# Nanobody design against an HNH nuclease domain-containing protein

The target is an HNH nuclease domain-containing protein from Actinomycetota.

Target sequence: MEATQRATPADAPATVVEFARSYNERIVRQRHHQPLFRSAVIHAYERKCAVCRLPFTELLDAAHIKSDAEGGPAKVANGLALCKIHHGAFDANIIGISPDYVVQVRHSVLETFDGPTLQHAIKEMHGERLRQIPQSRSEKPDRDLLAERFETFRQAS

Starting nanobody, numbered sequentially along the chain: QVQLVESGGGLVQTGDSLRLSCAASGRTFSIEWLGWFRQAPGKERELVAAILGTGSFAYYADFAKGRFTISRDNAKNMLYLRMSSLKPEDTAVYYCAAKDRDASGTDEDDFDYWGQGTQVTVSS

Every structure and outcome here is a computed prediction about the interface, and none is an experimental measurement.

1. The binder mutation E32I, in CDR1, is predicted to be harmful. E32 only grazes target A74 and K75, and with isoleucine there the nanobody cannot be placed reliably. A plausible reading is that a branched hydrocarbon, with neither a charge nor a hydrogen-bonding group, has little to offer this lysine-bearing loop. The starting design remains the parent sequence, on which the next variant is built.

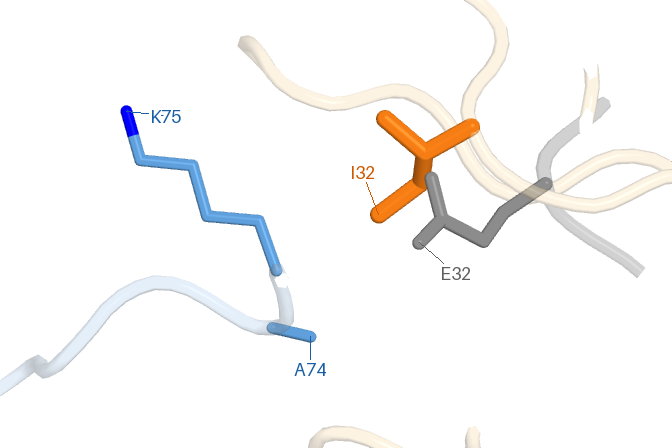
E32I beside target A74 and K75, with the old side chain in gray, the new one in orange and target residues in blue. Here and below, any dashes link polar atoms that lie close in one sampled model; the text goes by what most predictions agree on, which may be fewer bonds.

2. With G53S/R101D, in CDR2 and CDR3, predicted affinity rises. Binder position 53 makes no consistent contact as either glycine or serine. R101 sits at the fringe of target K75, whereas D101 lies against that lysine and forms a salt bridge with it, and the binding pose shifts. Replacing a like charge with an opposite one is the likely benefit, although the pairing leaves a contribution from G53S open. Both mutations enter the parent sequence.

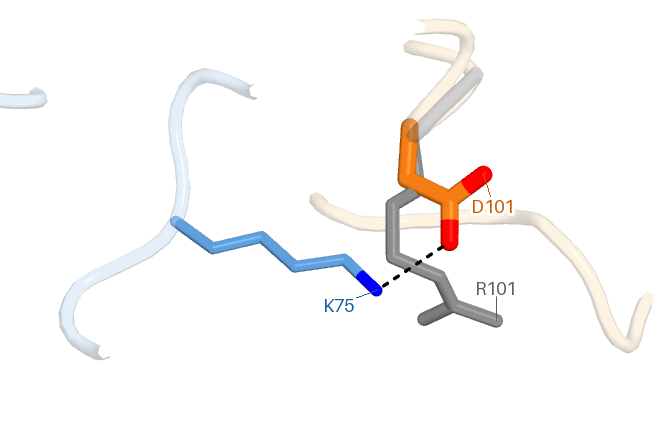
R101D shown with target K75.

3. Y59I/F111A, in CDR2 and CDR3, makes predicted affinity fall sharply. In the parent sequence, Y59 covers P35, L36 and S39 on a target helix, and F111 also rests against L36. The variant has no dependable pose. Shrinking both aromatic side chains probably strips away much of the hydrophobic enclosure around target L36, but the cost cannot be divided between them. Neither mutation is kept.

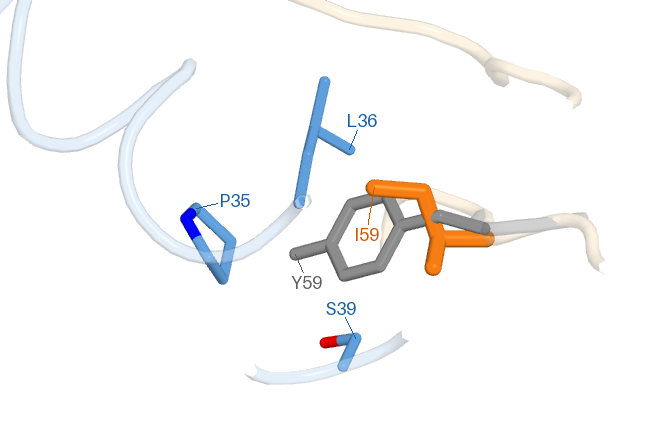
Y59I shown with target P35, L36 and S39.

4. The CDR2 pair L52I/S56A is predicted to be harmful. Binder L52 lightly brushes target A40, V76 and E139, while S56 hydrogen-bonds to E139. Alanine has no hydroxyl for such a bond, and isoleucine moves a branch closer to the loop backbone. Either change could matter, and the variant's placement is too uncertain to show which. The parent sequence stays as it is.

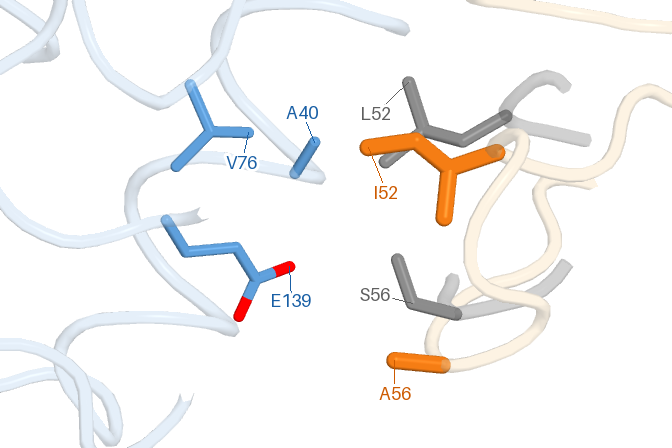
L52I/S56A near target A40, V76 and E139.

5. For E32I/D101W, in CDR1 and CDR3, predicted affinity falls. Both of the original acidic side chains now lie against target K75, with D101 supplying the salt bridge. Making them hydrophobic leaves no well-defined complex, plausibly because the lysine loses its charged partners. E32I is already unfavorable alone in the starting design, so the separate effect of the tryptophan is unknown. The variant is dropped.

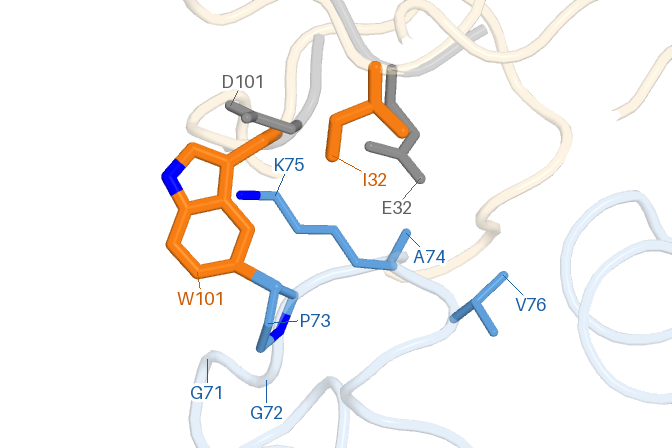
E32I/D101W alongside the target stretch from G71 to V76.

6. E32Y, in CDR1, is predicted to be helpful. Tyrosine preserves the glutamate's packing against target K75 and adds a hydrogen bond to the backbone of target V76. Its ring can lie along the lysine's hydrocarbon stem while presenting a hydroxyl, a combination isoleucine lacks. Elsewhere, the bond from binder S56 to target E139 disappears, so neither that bond nor a negative charge at position 32 seems essential. Y32 joins the parent sequence.

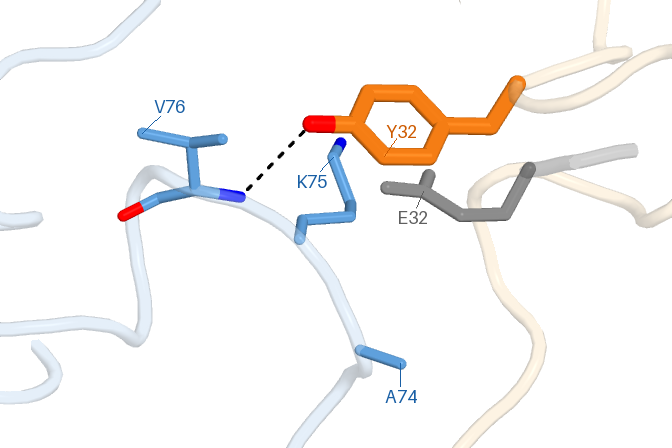
E32Y shown with target A74, K75 and V76.

7. S104I, in CDR3, brings a large fall in predicted affinity. Binder S104 sits against G71 in a target loop, and the isoleucine variant yields no trustworthy pose. Contact with a glycine means close approach to the backbone, which may leave too little room for a bulky, wholly nonpolar side chain. The parent sequence retains serine.

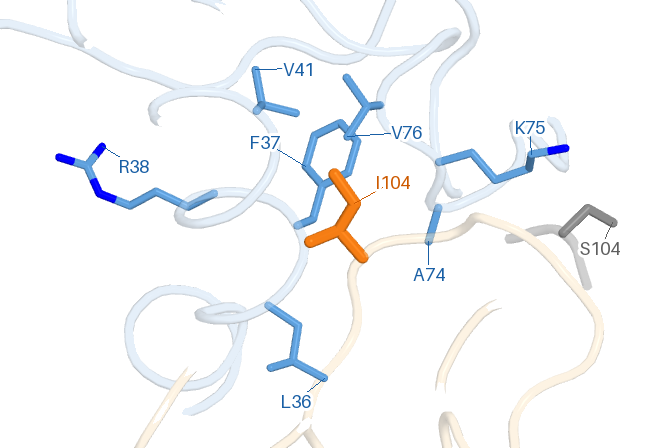
S104I with target residues including L36, F37, A74 and V76.

8. With F57L, in CDR2, predicted affinity falls. Binder F57 spans S39, A40 and H43 on the target helix, while leucine reaches S39 and H43 but misses A40. As the pose shifts, binder S56 gains a hydrogen bond to target H43, and binder S104 gains packing and a backbone-to-backbone hydrogen bond with target V76. However, binder Y32 loses its hold on target K75 and V76, and binder W33 leaves target A40. The new contacts apparently do not repay these losses, and F57 stays.

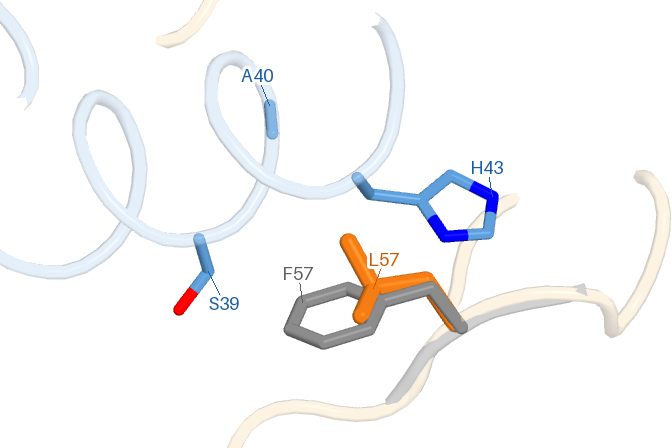
F57L beside target S39, A40 and H43.

9. F57Y/S104I, in CDR2 and CDR3, is predicted to be very harmful. The parent sequence sets F57 against target S39, A40 and H43, and S104 against target G71, but the variant's contacts cannot be assigned with confidence. Since S104I alone causes a large predicted loss, this result says little about tyrosine at position 57. Neither mutation carries forward.

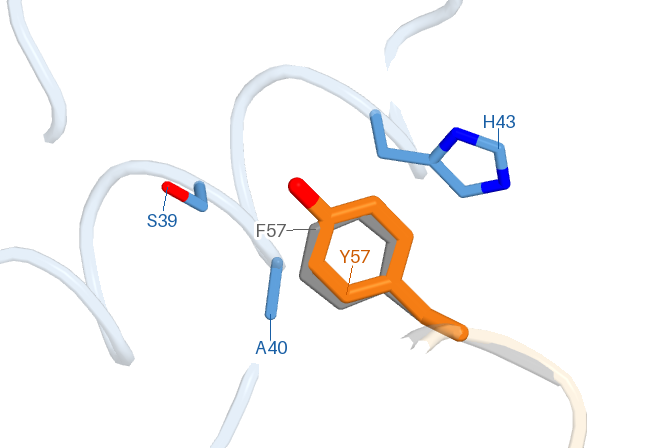
F57Y beside target S39, A40 and H43.

10. With the CDR3 pair K99Q/S104T, predicted affinity rises sharply. Binder K99 only skims target A74, and Q99 has no persistent contact. T104 keeps the serine's contact with target G71 and extends to D68, while binder T106 gains packing against target L36. Threonine branches as isoleucine does, but it is smaller and keeps a hydroxyl, which may explain their different outcomes. Removing the K99 charge near the target's K75 loop could also help, so the credit cannot be assigned. Both mutations enter the parent sequence.

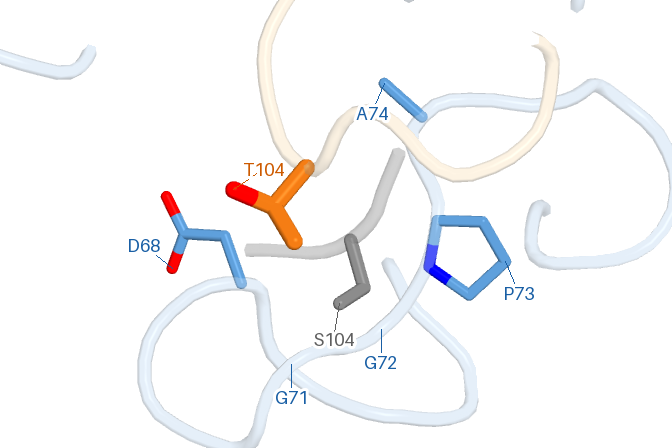
S104T with target D68 and the stretch from G71 to A74.

11. Y32S/L52G, in CDR1 and CDR2, is predicted to be strongly harmful. Serine is probably too short to reproduce Y32's packing against target K75 or its bond to the V76 backbone. Glycine removes L52's glancing contacts with target A40 and E139, and may loosen CDR2. No reliable complex emerges to distinguish these explanations, and the variant is set aside.

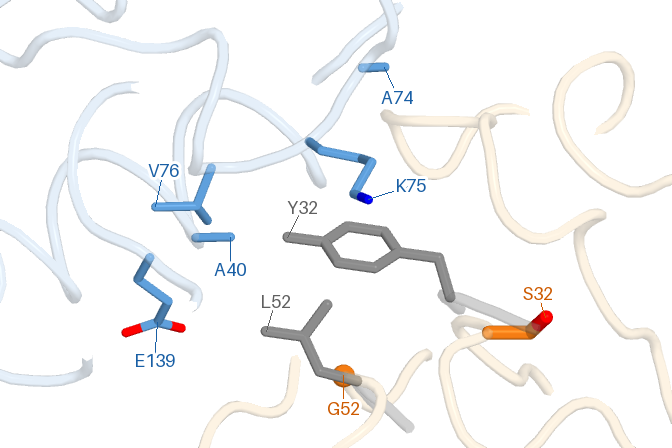
Y32S/L52G with target A40, A74, K75, V76 and E139.

12. A103S, in CDR3, leaves predicted affinity about the same. Both alanine and serine hydrogen-bond through their backbone to the backbone of target A74. That interaction does not involve the side chain, which may be why an added hydroxyl makes little difference. The parent sequence keeps A103.

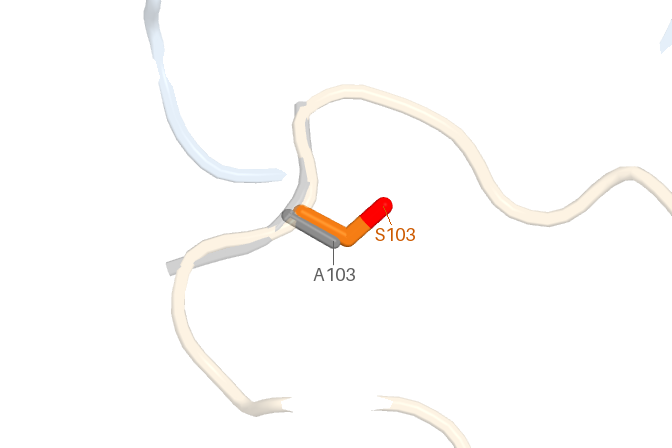
A103S, with no target residue near enough to be drawn.

13. F57M, in CDR2, is predicted to be harmful. Like leucine, methionine maintains contact with target S39 and H43 but gives up A40. The agreement between these single mutations suggests that hydrophobicity alone is insufficient, and that the broad, flat phenyl ring covers this helix face better than an aliphatic chain does. F57 is retained.

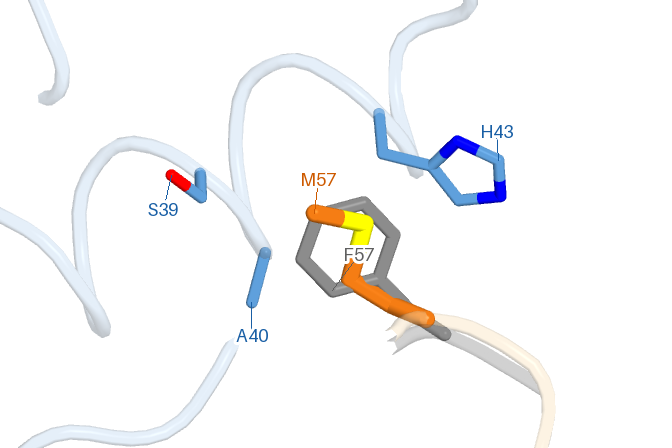
F57M beside target S39, A40 and H43.

14. For Y32W/T106V, in CDR1 and CDR3, predicted affinity falls steeply. In the parent sequence, Y32 engages target K75 and the V76 backbone, and T106 nestles against target L36 and F37. The variant has no credible docked arrangement. Tryptophan is larger than tyrosine and lacks its hydroxyl, while valine keeps threonine's shape but removes its polarity. Valine might seem suited to those hydrophobic neighbors, but its own effect is not isolated. Both mutations are discarded.

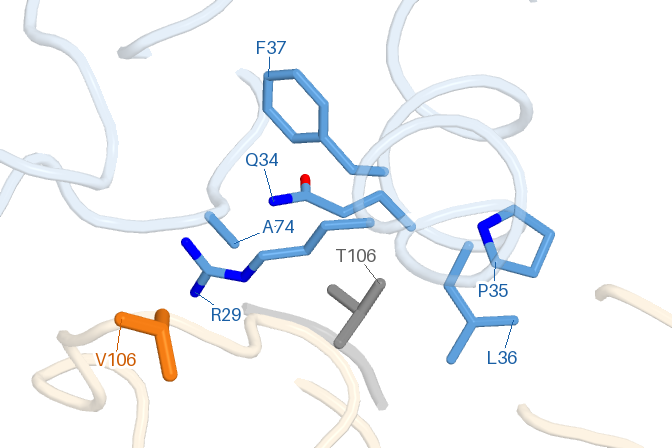
T106V with target residues including Q34, P35, L36 and F37.

15. Y59V/D107R, in CDR2 and CDR3, is predicted to be very harmful. V59 still meets target L36 but loses the tyrosine's reach to P35 and S39. Binder D107 lies at the edge of target H32, H33 and Q34, whereas R107 presses against H33. The pose moves, and binder T104 parts from target D68. Reduced coverage of the helix would fit the Y59I/F111A result, though the charge reversal may also contribute. The parent sequence is unchanged.

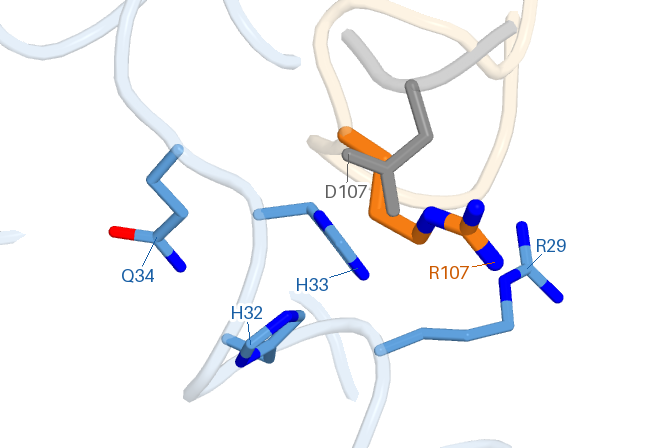
D107R near target R29, H32, H33 and Q34.

16. With D101N/G105A, both in CDR3, predicted affinity falls. Binder D101, which at this stage is modelled against target K75 without the salt bridge, gives way to an asparagine that hydrogen-bonds to K75 through both backbone and side chain. G105 only brushes target Q34 and A74, while A105 meets D68 and forms a backbone-to-backbone bond with G72. In the shifted pose, binder E108 gains target F37, but binder T104 and T106 lose target D68 and L36, respectively. Those losses, or the missing negative charge, may outweigh the added hydrogen bonds. The variant is not adopted.

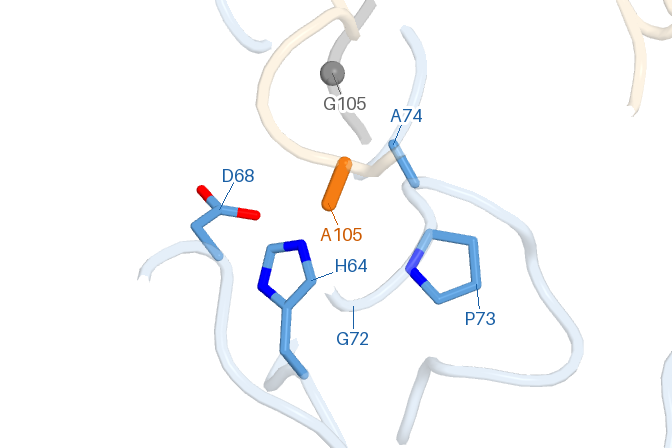
G105A with target H64, D68, G72, P73 and A74.

17. F57W/D107R, in CDR2 and CDR3, produces a large fall in predicted affinity. W57 keeps the phenylalanine's contacts with target S39, A40 and H43, and adds hydrogen bonds to the side chain and backbone of S39. R107, however, replaces an aspartate at the margin of target H32 to Q34 with a positive charge close to target R29. The pose shifts, binder A103 loses its backbone bond to target A74, and binder T104 leaves target D68 and G71. Repulsion may displace CDR3, and both D107R variants fare badly, but the tryptophan's bulk could also move the binder. Neither mutation is kept.

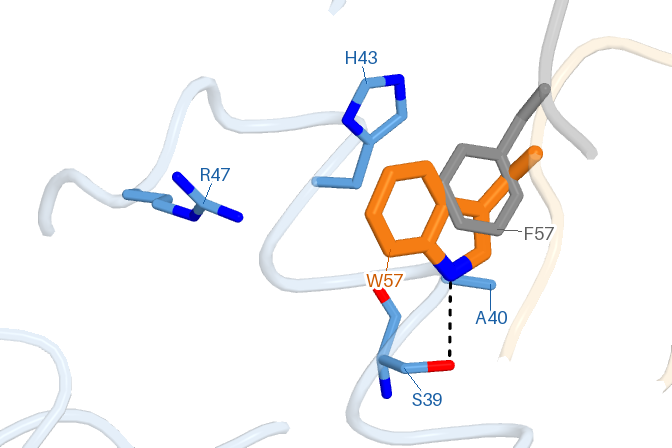
F57W beside target S39, A40, H43 and R47.

The best design overall is variant 10, which carries E32Y/G53S/K99Q/R101D/S104T. Its interface is modelled with confidence, and its predicted affinity is far above that of the starting nanobody.

Final sequence: QVQLVESGGGLVQTGDSLRLSCAASGRTFSIYWLGWFRQAPGKERELVAAILSTGSFAYYADFAKGRFTISRDNAKNMLYLRMSSLKPEDTAVYYCAAQDDDATGTDEDDFDYWGQGTQVTVSS

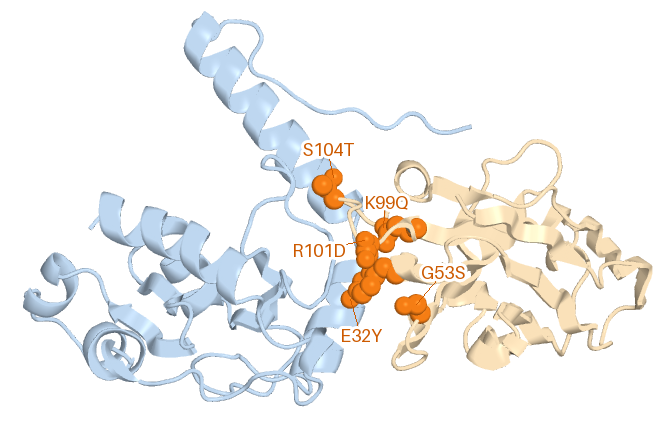
The final complex, with the target in pale blue, the binder in pale orange and side chains that differ from the start as orange spheres.

The predictions favor a binder that covers the target helix from P35 to H43 with aromatic and hydrophobic side chains. Binder W33, L47, A50, Y59, T106 and F111 gather around target L36, with Y59 extending to P35 and S39, and T106 to F37. At binder position 57, phenylalanine spans target S39, A40 and H43, and is preferred to leucine or methionine. The case for keeping Y59 and F111 aromatic rests on paired mutations.

Along the target loop from D68 to V76, the predictions favor a more polar, closely fitted surface. This means tyrosine at binder position 32 for target K75 and the V76 backbone, probably aspartate at 101 beside K75, and a small hydroxyl-bearing residue at 104, with threonine reaching target D68 and G71. Binder position 103 bonds to target A74 through its backbone and accepts alanine or serine. The predictions argue against isoleucine at 32 or 104 and, less certainly, against arginine at 101 or 107. They also disfavor variants that gain hydrogen bonds while shifting the binder off its established helix and loop contacts.